The target is an ArsR family transcriptional regulator from Gleimia, or possibly one domain of it.

Target sequence: MSDYSIDEFTAVVDLFKALASRKRLEILRILFDSPKCVHEICELVEISQPLASQHLRVLRQAKIIALESRGRENIYSIADEHVRHLVIDAIEHMSE

Starting antibody Fv, with heavy (HC) and light (LC) chains each numbered sequentially: VH: QVQLVQSGAEVKKPGSSVKVSCKASGYTFTEDDYHWVRQAPGQGLEWIGYIIPELGTTEYNQKFKDKATITADESTNTAYMELSSLRSEDTAVYYCARGVGGKFYWGQGTLVTVSS VL: DIQMTQSPSTLSASVGDRVTITCSASSSIYYLHWYQQKPGKAPKLLIYTTSKLASGVPARFSGSGSGTEFTLTISSLQPDDFATYYCHQEDSTSVTFGQGTKVEVK

Modelled complex:
Amino acid sequence: MSDYSIDEFTAVVDLFKALASRKRLEILRILFDSPKCVHEICELVEISQPLASQHLRVLRQAKIIALESRGRENIYSIADEHVRHLVIDAIEHMSE
Amino acid sequence: QVQLVQSGAEVKKPGSSVKVSCKASGYTFTEDDYHWVRQAPGQGLEWIGYIIPELGTTEYNQKFKDKATITADESTNTAYMELSSLRSEDTAVYYCARGVGGKFYWGQGTLVTVSS
Amino acid sequence: DIQMTQSPSTLSASVGDRVTITCSASSSIYYLHWYQQKPGKAPKLLIYTTSKLASGVPARFSGSGSGTEFTLTISSLQPDDFATYYCHQEDSTSVTFGQGTKVEVK
Repeated sequence: MSDYSIDEFTAVVDLFKALASRKRLEILRILFDSPKCVHEICELVEISQPLASQHLRVLRQAKIIALESRGRENIYSIADEHVRHLVIDAIEHMSE
Repeated sequence: QVQLVQSGAEVKKPGSSVKVSCKASGYTFTEDDYHWVRQAPGQGLEWIGYIIPELGTTEYNQKFKDKATITADESTNTAYMELSSLRSEDTAVYYCARGVGGKFYWGQGTLVTVSS
Repeated sequence: DIQMTQSPSTLSASVGDRVTITCSASSSIYYLHWYQQKPGKAPKLLIYTTSKLASGVPARFSGSGSGTEFTLTISSLQPDDFATYYCHQEDSTSVTFGQGTKVEVK
């Protein structure tokens, strides 16, 4: 009858898969403060550019972050405020 | 600090293949990028490719796309590189390296000698 | 791919000399690393992120540069510094090394 209920959980599972990485959570946490270019992300998270680029692609494909060109630099920012709150709540809960 | 220990030297005939291993010790094997670099006798360093075990993704230097296959086994914290259709010009020391913030931390190297 | 060109290929120097090695990129890059390699050994990290000294590296080593031009300097060469030096970049989807600079006894 309905593809409806399959689509409901599929999207939610894909969201949690995109968040299920220490490196992606670290990237998101620094982006919560302000937009950043890839070299700032590499420096603050202490990861290589290949590693950062691959993780950023996962987050972009999940529409959690957005890429914007500013002059000659590519700037990454949080695109989904619901995900920001979800991640912040999870971090705060686990820190209690 | 993560230490990388590579498999021992190999002597191979032209046309054969070889698989070199790189065992990492540490908690973060799946989260790092692992690279392979070759150095022919008296020559410089030449990047072959990398694997990111967490994502299962690989990238290769175009020169090596049909020569090298890079894999990883998360259960043993080991990266591998297989070289196929070996020729005498493939004689080199092959290094694995862990990428940390773009910096390479190197294994001890594995000499592969290809001779008839 | 970005090509990295080191100059000079070989440098003869004496203890106490100031040694300068350059690395030129075919296009602009953000980060460059330097490695020291002695015969029969793996490369050793010397300078990372253009100018930061790796742990245990003496202060006589320094790095500078931006864009396409980068420099490694040894302010007063010591006996332990005779080695081959490589630059390394990763600002693209590929990784490239310079061809190396051998610093040898004059």

All structures and binding outcomes described here are computed, and none has been measured.

The first variant combines HC E31D, HC I52V, LC Y31S and LC E90Q, and is predicted to bind more weakly than the starting design, which remains the current lead. In CDR-H1, HC D31 preserves the salt bridge to target R22. The other mutations each give something up: HC V52 keeps target L51 but no longer reaches Q54, LC S31 loses the tyrosine's contact with target H39, and LC Q90 lacks the hydrogen bond to the target's Q49 backbone. These losses may outweigh new hydrogen bonds from HC Y50 and HC T57 to target Q54.

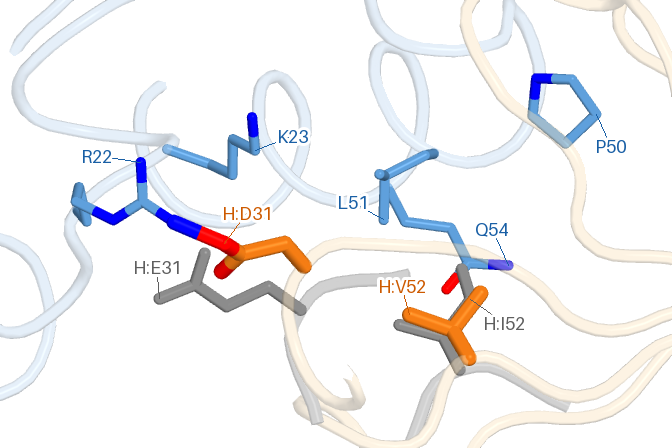
HC E31D and HC I52V beside target R22, K23, L51 and Q54, with old side chains in gray, new ones in orange and target residues in blue. Throughout, dashed lines are the polar contacts of just the one model drawn; the discussion ignores those that don't recur across predictions.

HC G101L, in CDR-H3, is superior by the score and becomes the current lead. The glycine only grazes target E46, I47 and S48, whereas leucine rests against C42 and E43 on a target helix. The likely benefit is that a nonpolar side chain now covers surface that glycine leaves unused.

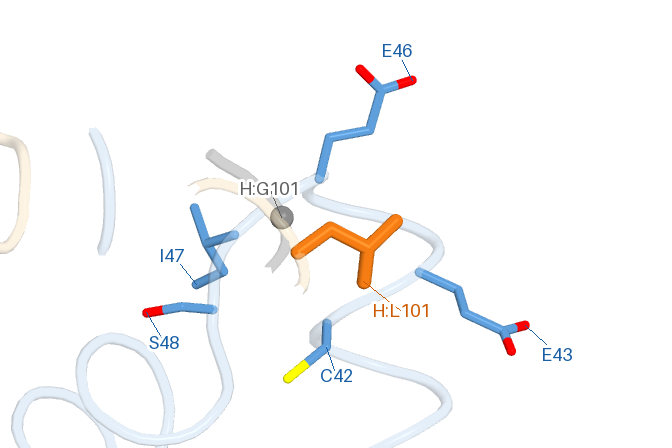
HC G101L with target C42, E43, E46, I47 and S48.

Adding HC D32Y, HC L55F and HC V100G gives a variant predicted to bind more tightly, and all three are carried forward. HC D32 hardly meets the target, but the tyrosine lies against target K23. In CDR-H2, HC F55 keeps the leucine's contacts with target Q54 and H55 and extends to V58, as a broad ring can along a helix face. HC G100, like the valine, makes only glancing contact, though it may let the loop settle differently. Elsewhere, HC T57 gains a hydrogen bond to target Q54 and HC E54 loses one to target S21. The credit cannot be assigned to one mutation.

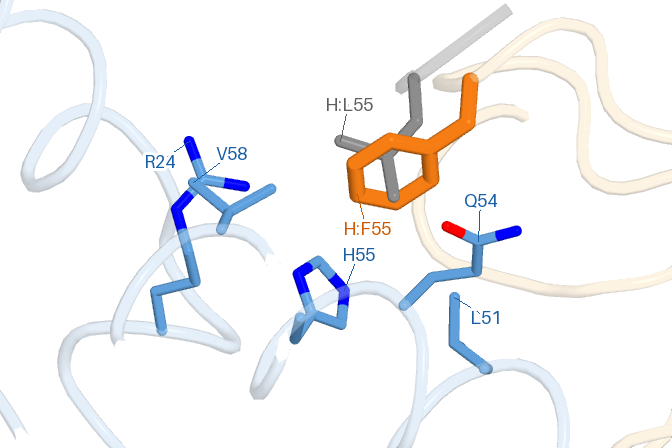
HC L55F with target R24, L51, Q54, H55 and V58.

With HC F55Y, HC G99A and LC E90P, the next variant is inferior by the score and is set aside. HC Y55 retains the ring's contacts and adds hydrogen bonds to target R24 and H55, while HC A99 just brushes target S48. LC P90 loses the glutamate's faint contacts, and the hydrogen bond from LC Y31 to target E43 disappears. Proline may distort CDR-L3, or the new hydroxyl may not repay the cost of shedding water. Extra hydrogen bonds do not guarantee a better prediction.

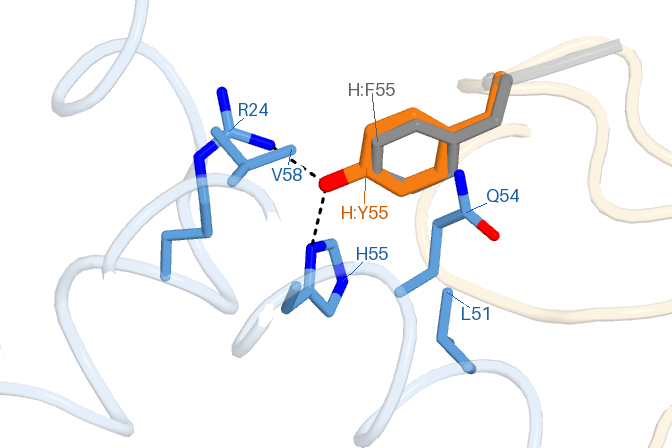
HC F55Y with target R24, L51, Q54, H55 and V58.

LC E90Q alone leaves predicted binding about the same, so the current lead stands. The glutamate sits loosely near target S48, Q49 and P50, and the glutamine forms a hydrogen bond to the Q49 backbone. That bond may simply replace one with water.

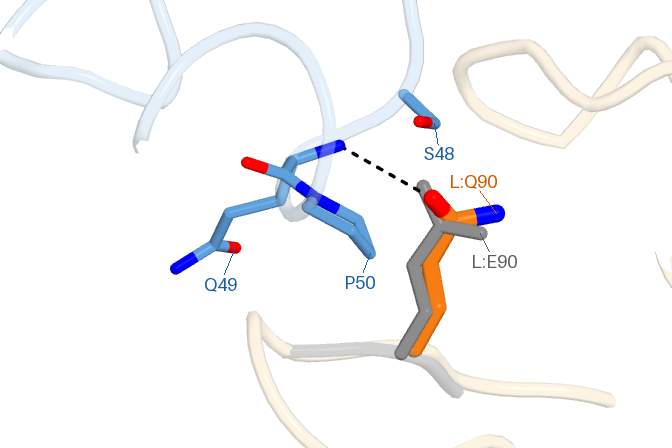
LC E90Q with target S48, Q49 and P50.

Nearby in CDR-L3, LC S92E is level with the current lead by the score and is not adopted. Serine scarcely reaches target Q49, P50 and S53, while the longer glutamate contacts S53 and hydrogen bonds to it. This polar contact appears to be worth little on its own.

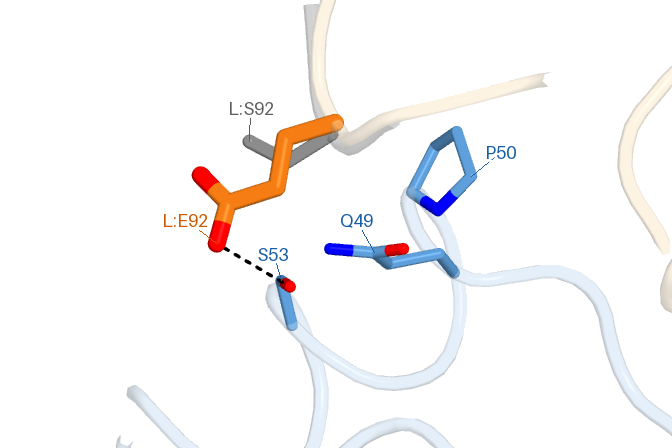
LC S92E with target Q49, P50 and S53.

LC Y31S, in CDR-L1, also makes no clear difference to predicted binding, and the tyrosine stays. Serine gives up both the contact with target H39 and the hydrogen bond to target E43. The contacts do not explain why this is tolerated, but the result suggests that this mutation alone does not account for the first variant's decline.

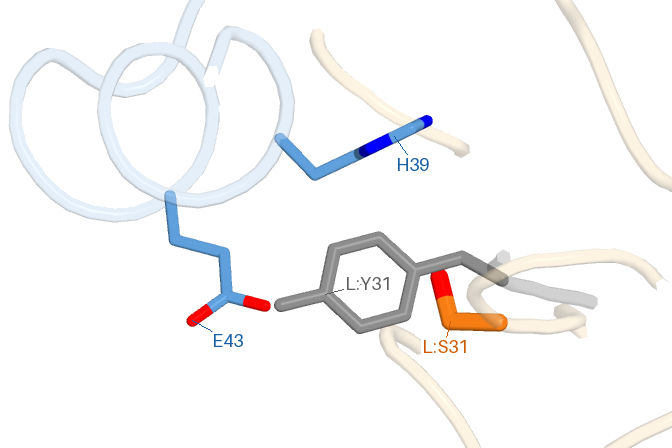
LC Y31S with target H39 and E43.

A variant carrying HC Y50L, HC G100R, LC Y30F and LC Y31G is predicted to bind more weakly, and the current lead is kept. HC L50 still meets target P50, HC R100 forms a salt bridge with target E46, and LC F30 touches target E73 as well as H39. LC G31 has no lasting contact, and HC T57 loses its hydrogen bond to target Q54. Since serine is tolerated at LC 31, losing that ring is probably not the whole cause. Leucine may cover target P50 less well than a flat aromatic ring, or arginine may crowd CDR-H3.

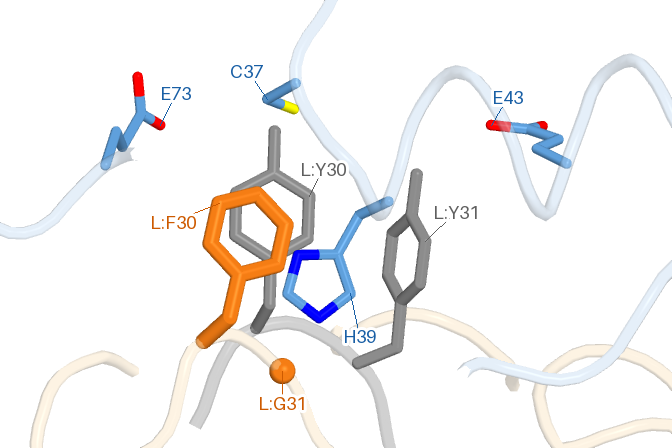
LC Y30F and LC Y31G with target C37, H39, E43 and E73.

Together, HC E31D, HC K103F, LC E90Q and LC S92E are superior by the score, and this variant takes over as the current lead. HC D31 keeps the salt bridge to target R22 and touches K23. LC E92 lies against target Q49 and S53, while LC Q90 remains in loose contact. HC F103 has no stable contact where lysine just reached target E46, so any effect it has is probably indirect, perhaps through the shape of CDR-H3. LC Y31 also settles against target E43. Both LC mutations are neutral singly, which points to the HC mutations or to the combination.

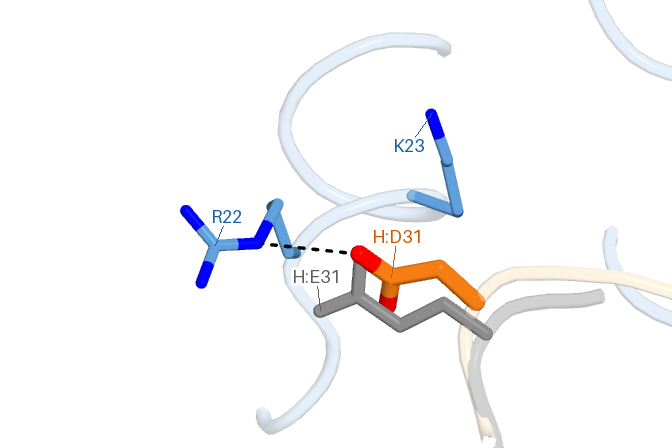
HC E31D with target R22 and K23.

The score is essentially unmoved by HC T57A, which is not kept. In the current lead this CDR-H2 threonine has already lost its hydrogen bond to target Q54, and alanine is just as marginal, so there seems to be little to lose.

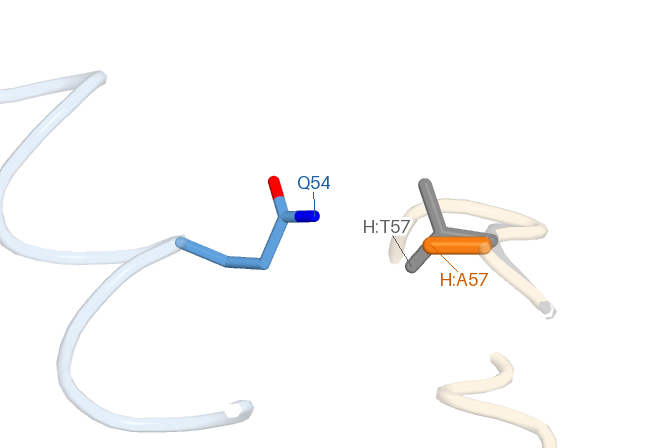
HC T57A with target Q54.

HC G99A is predicted to bind about as tightly as the current lead, and the glycine stays. Both residues only skim target S48. The added methyl group apparently fits without covering useful surface.

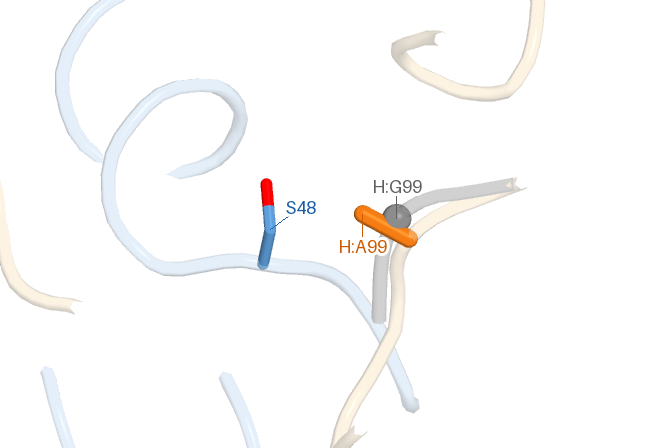
HC G99A with target S48.

Combining HC D31I, HC D33M and HC F55N is far inferior by the score, and the variant is dropped. The model cannot place it reliably on the target, so only the old contacts offer clues. Isoleucine cannot keep the salt bridge to target R22, methionine is a poor substitute for the aspartate that hydrogen bonds to target S48, and asparagine lacks the ring that covers target Q54, H55 and V58. Removing all three interactions at once plausibly undoes the binding mode.

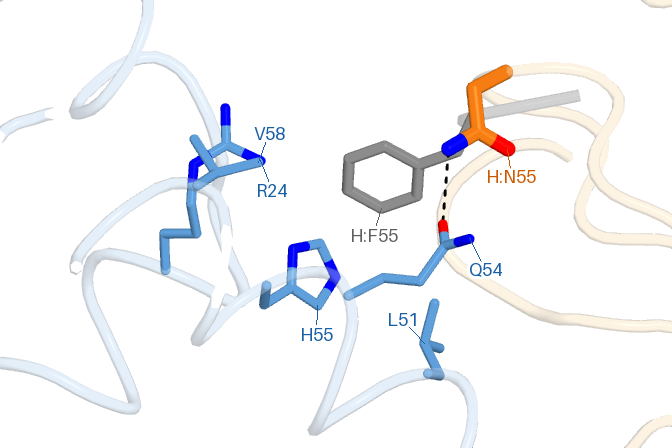
HC F55N with target R24, L51, Q54, H55 and V58.

For HC D33I, HC F55D, HC G100K and HC L101M, predicted binding is much weaker, and the current lead is unchanged. Again the docking is too uncertain to read new contacts. The mutations remove the hydrogen-bonding partner of target S48, put a charge where a ring meets target V58, and alter the CDR-H3 residues facing target C42, E43, I47 and S48. This variant and the previous one both replace HC D33 and HC F55, which implicates those positions without separating them.

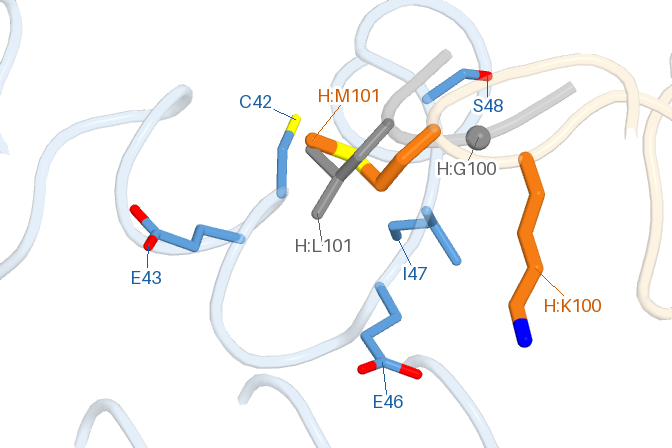
HC L101M and HC G100K with target C42, E43, E46, I47 and S48.

HC L101V is comparable by the score, so leucine is retained. Valine holds on to target C42 but no longer rests on E43, and LC Y30 picks up target E73. Taken with the earlier gain over glycine, this suggests that covering target C42 matters more than the exact length of the side chain.

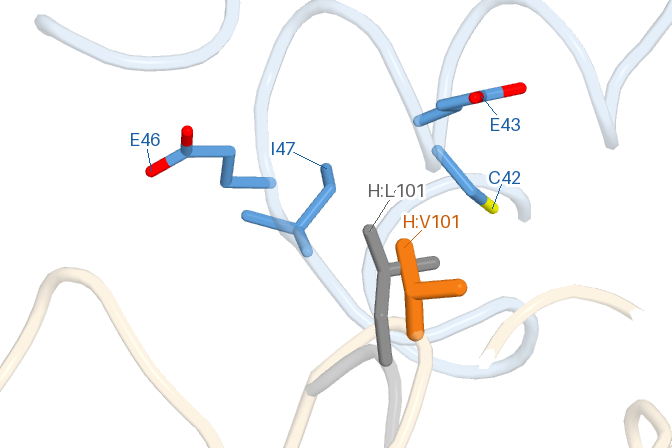
HC L101V with target C42, E43, E46 and I47.

The variant with HC D31E, HC Y32D, HC G99A and HC G100V is predicted to bind far more weakly and is not adopted. HC E31 still pairs with target R22, and HC A99 still skims target S48. However, HC D32 gives up the tyrosine's contact, which in the current lead is with target I47, and only grazes L51. HC V100 presses on target E46, while HC L101 loses target C42 and LC Y31 no longer rests on target E43. Because HC G99A is neutral alone and the salt bridge survives, the likeliest causes are the lost ring at HC 32 and a CDR-H3 displaced by the valine.

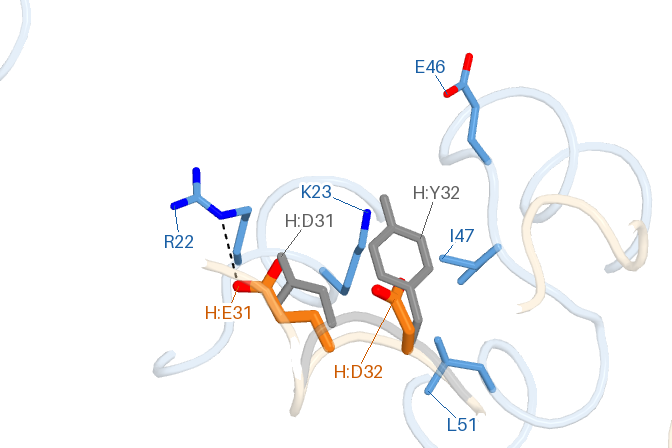
HC D31E and HC Y32D with target R22, K23, E46, I47 and L51.

The best design overall is the current lead, which is far superior to the start by the score and has a confidently modelled interface. It carries HC E31D, D32Y, L55F, V100G, G101L and K103F, with LC E90Q and S92E.

Final sequence: VH: QVQLVQSGAEVKKPGSSVKVSCKASGYTFTDYDYHWVRQAPGQGLEWIGYIIPEFGTTEYNQKFKDKATITADESTNTAYMELSSLRSEDTAVYYCARGGLGFFYWGQGTLVTVSS VL: DIQMTQSPSTLSASVGDRVTITCSASSSIYYLHWYQQKPGKAPKLLIYTTSKLASGVPARFSGSGSGTEFTLTISSLQPDDFATYYCHQQDETSVTFGQGTKVEVK

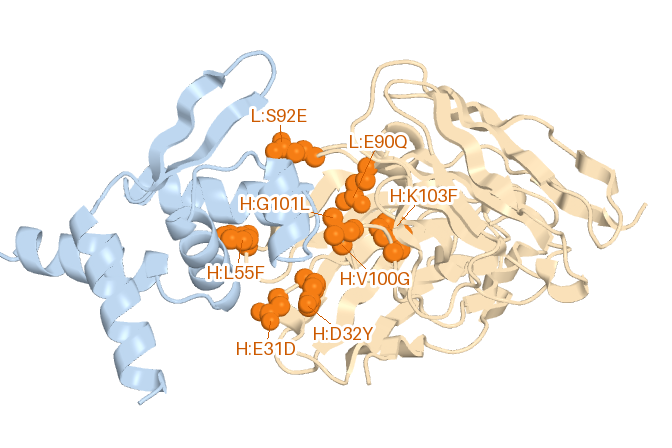
The whole final complex, with the target in pale blue, the binder in pale orange and side chains that differ from the start as orange spheres.

Against this target, the predictions favor an interface carried mainly by the heavy chain. The clearest preference is for a branched nonpolar residue, leucine or valine, at HC 101 against target C42. Evidence from combined mutations supports phenylalanine at HC 55 over target Q54, H55 and V58, tyrosine at HC 32 beside target I47, and glycine at HC 100. It also supports an acidic residue at HC 31 for target R22 and aspartate at HC 33 for target S48. HC Y50 and HC I52 cover target P50 and L51, and HC E54 pairs with target R24, though none is tested alone.

The light chain meets target H39, E43, Q49 and S53 but appears more forgiving, with single mutations at LC 31, 90 and 92 changing little. The predictions argue against replacing HC D33 with a nonpolar residue while making HC 55 small and polar, and against enlarging HC 100, which occurs only in inferior variants. They also give little reason to add a hydrogen bond or salt bridge for its own sake, especially if existing nonpolar contact is given up along the way.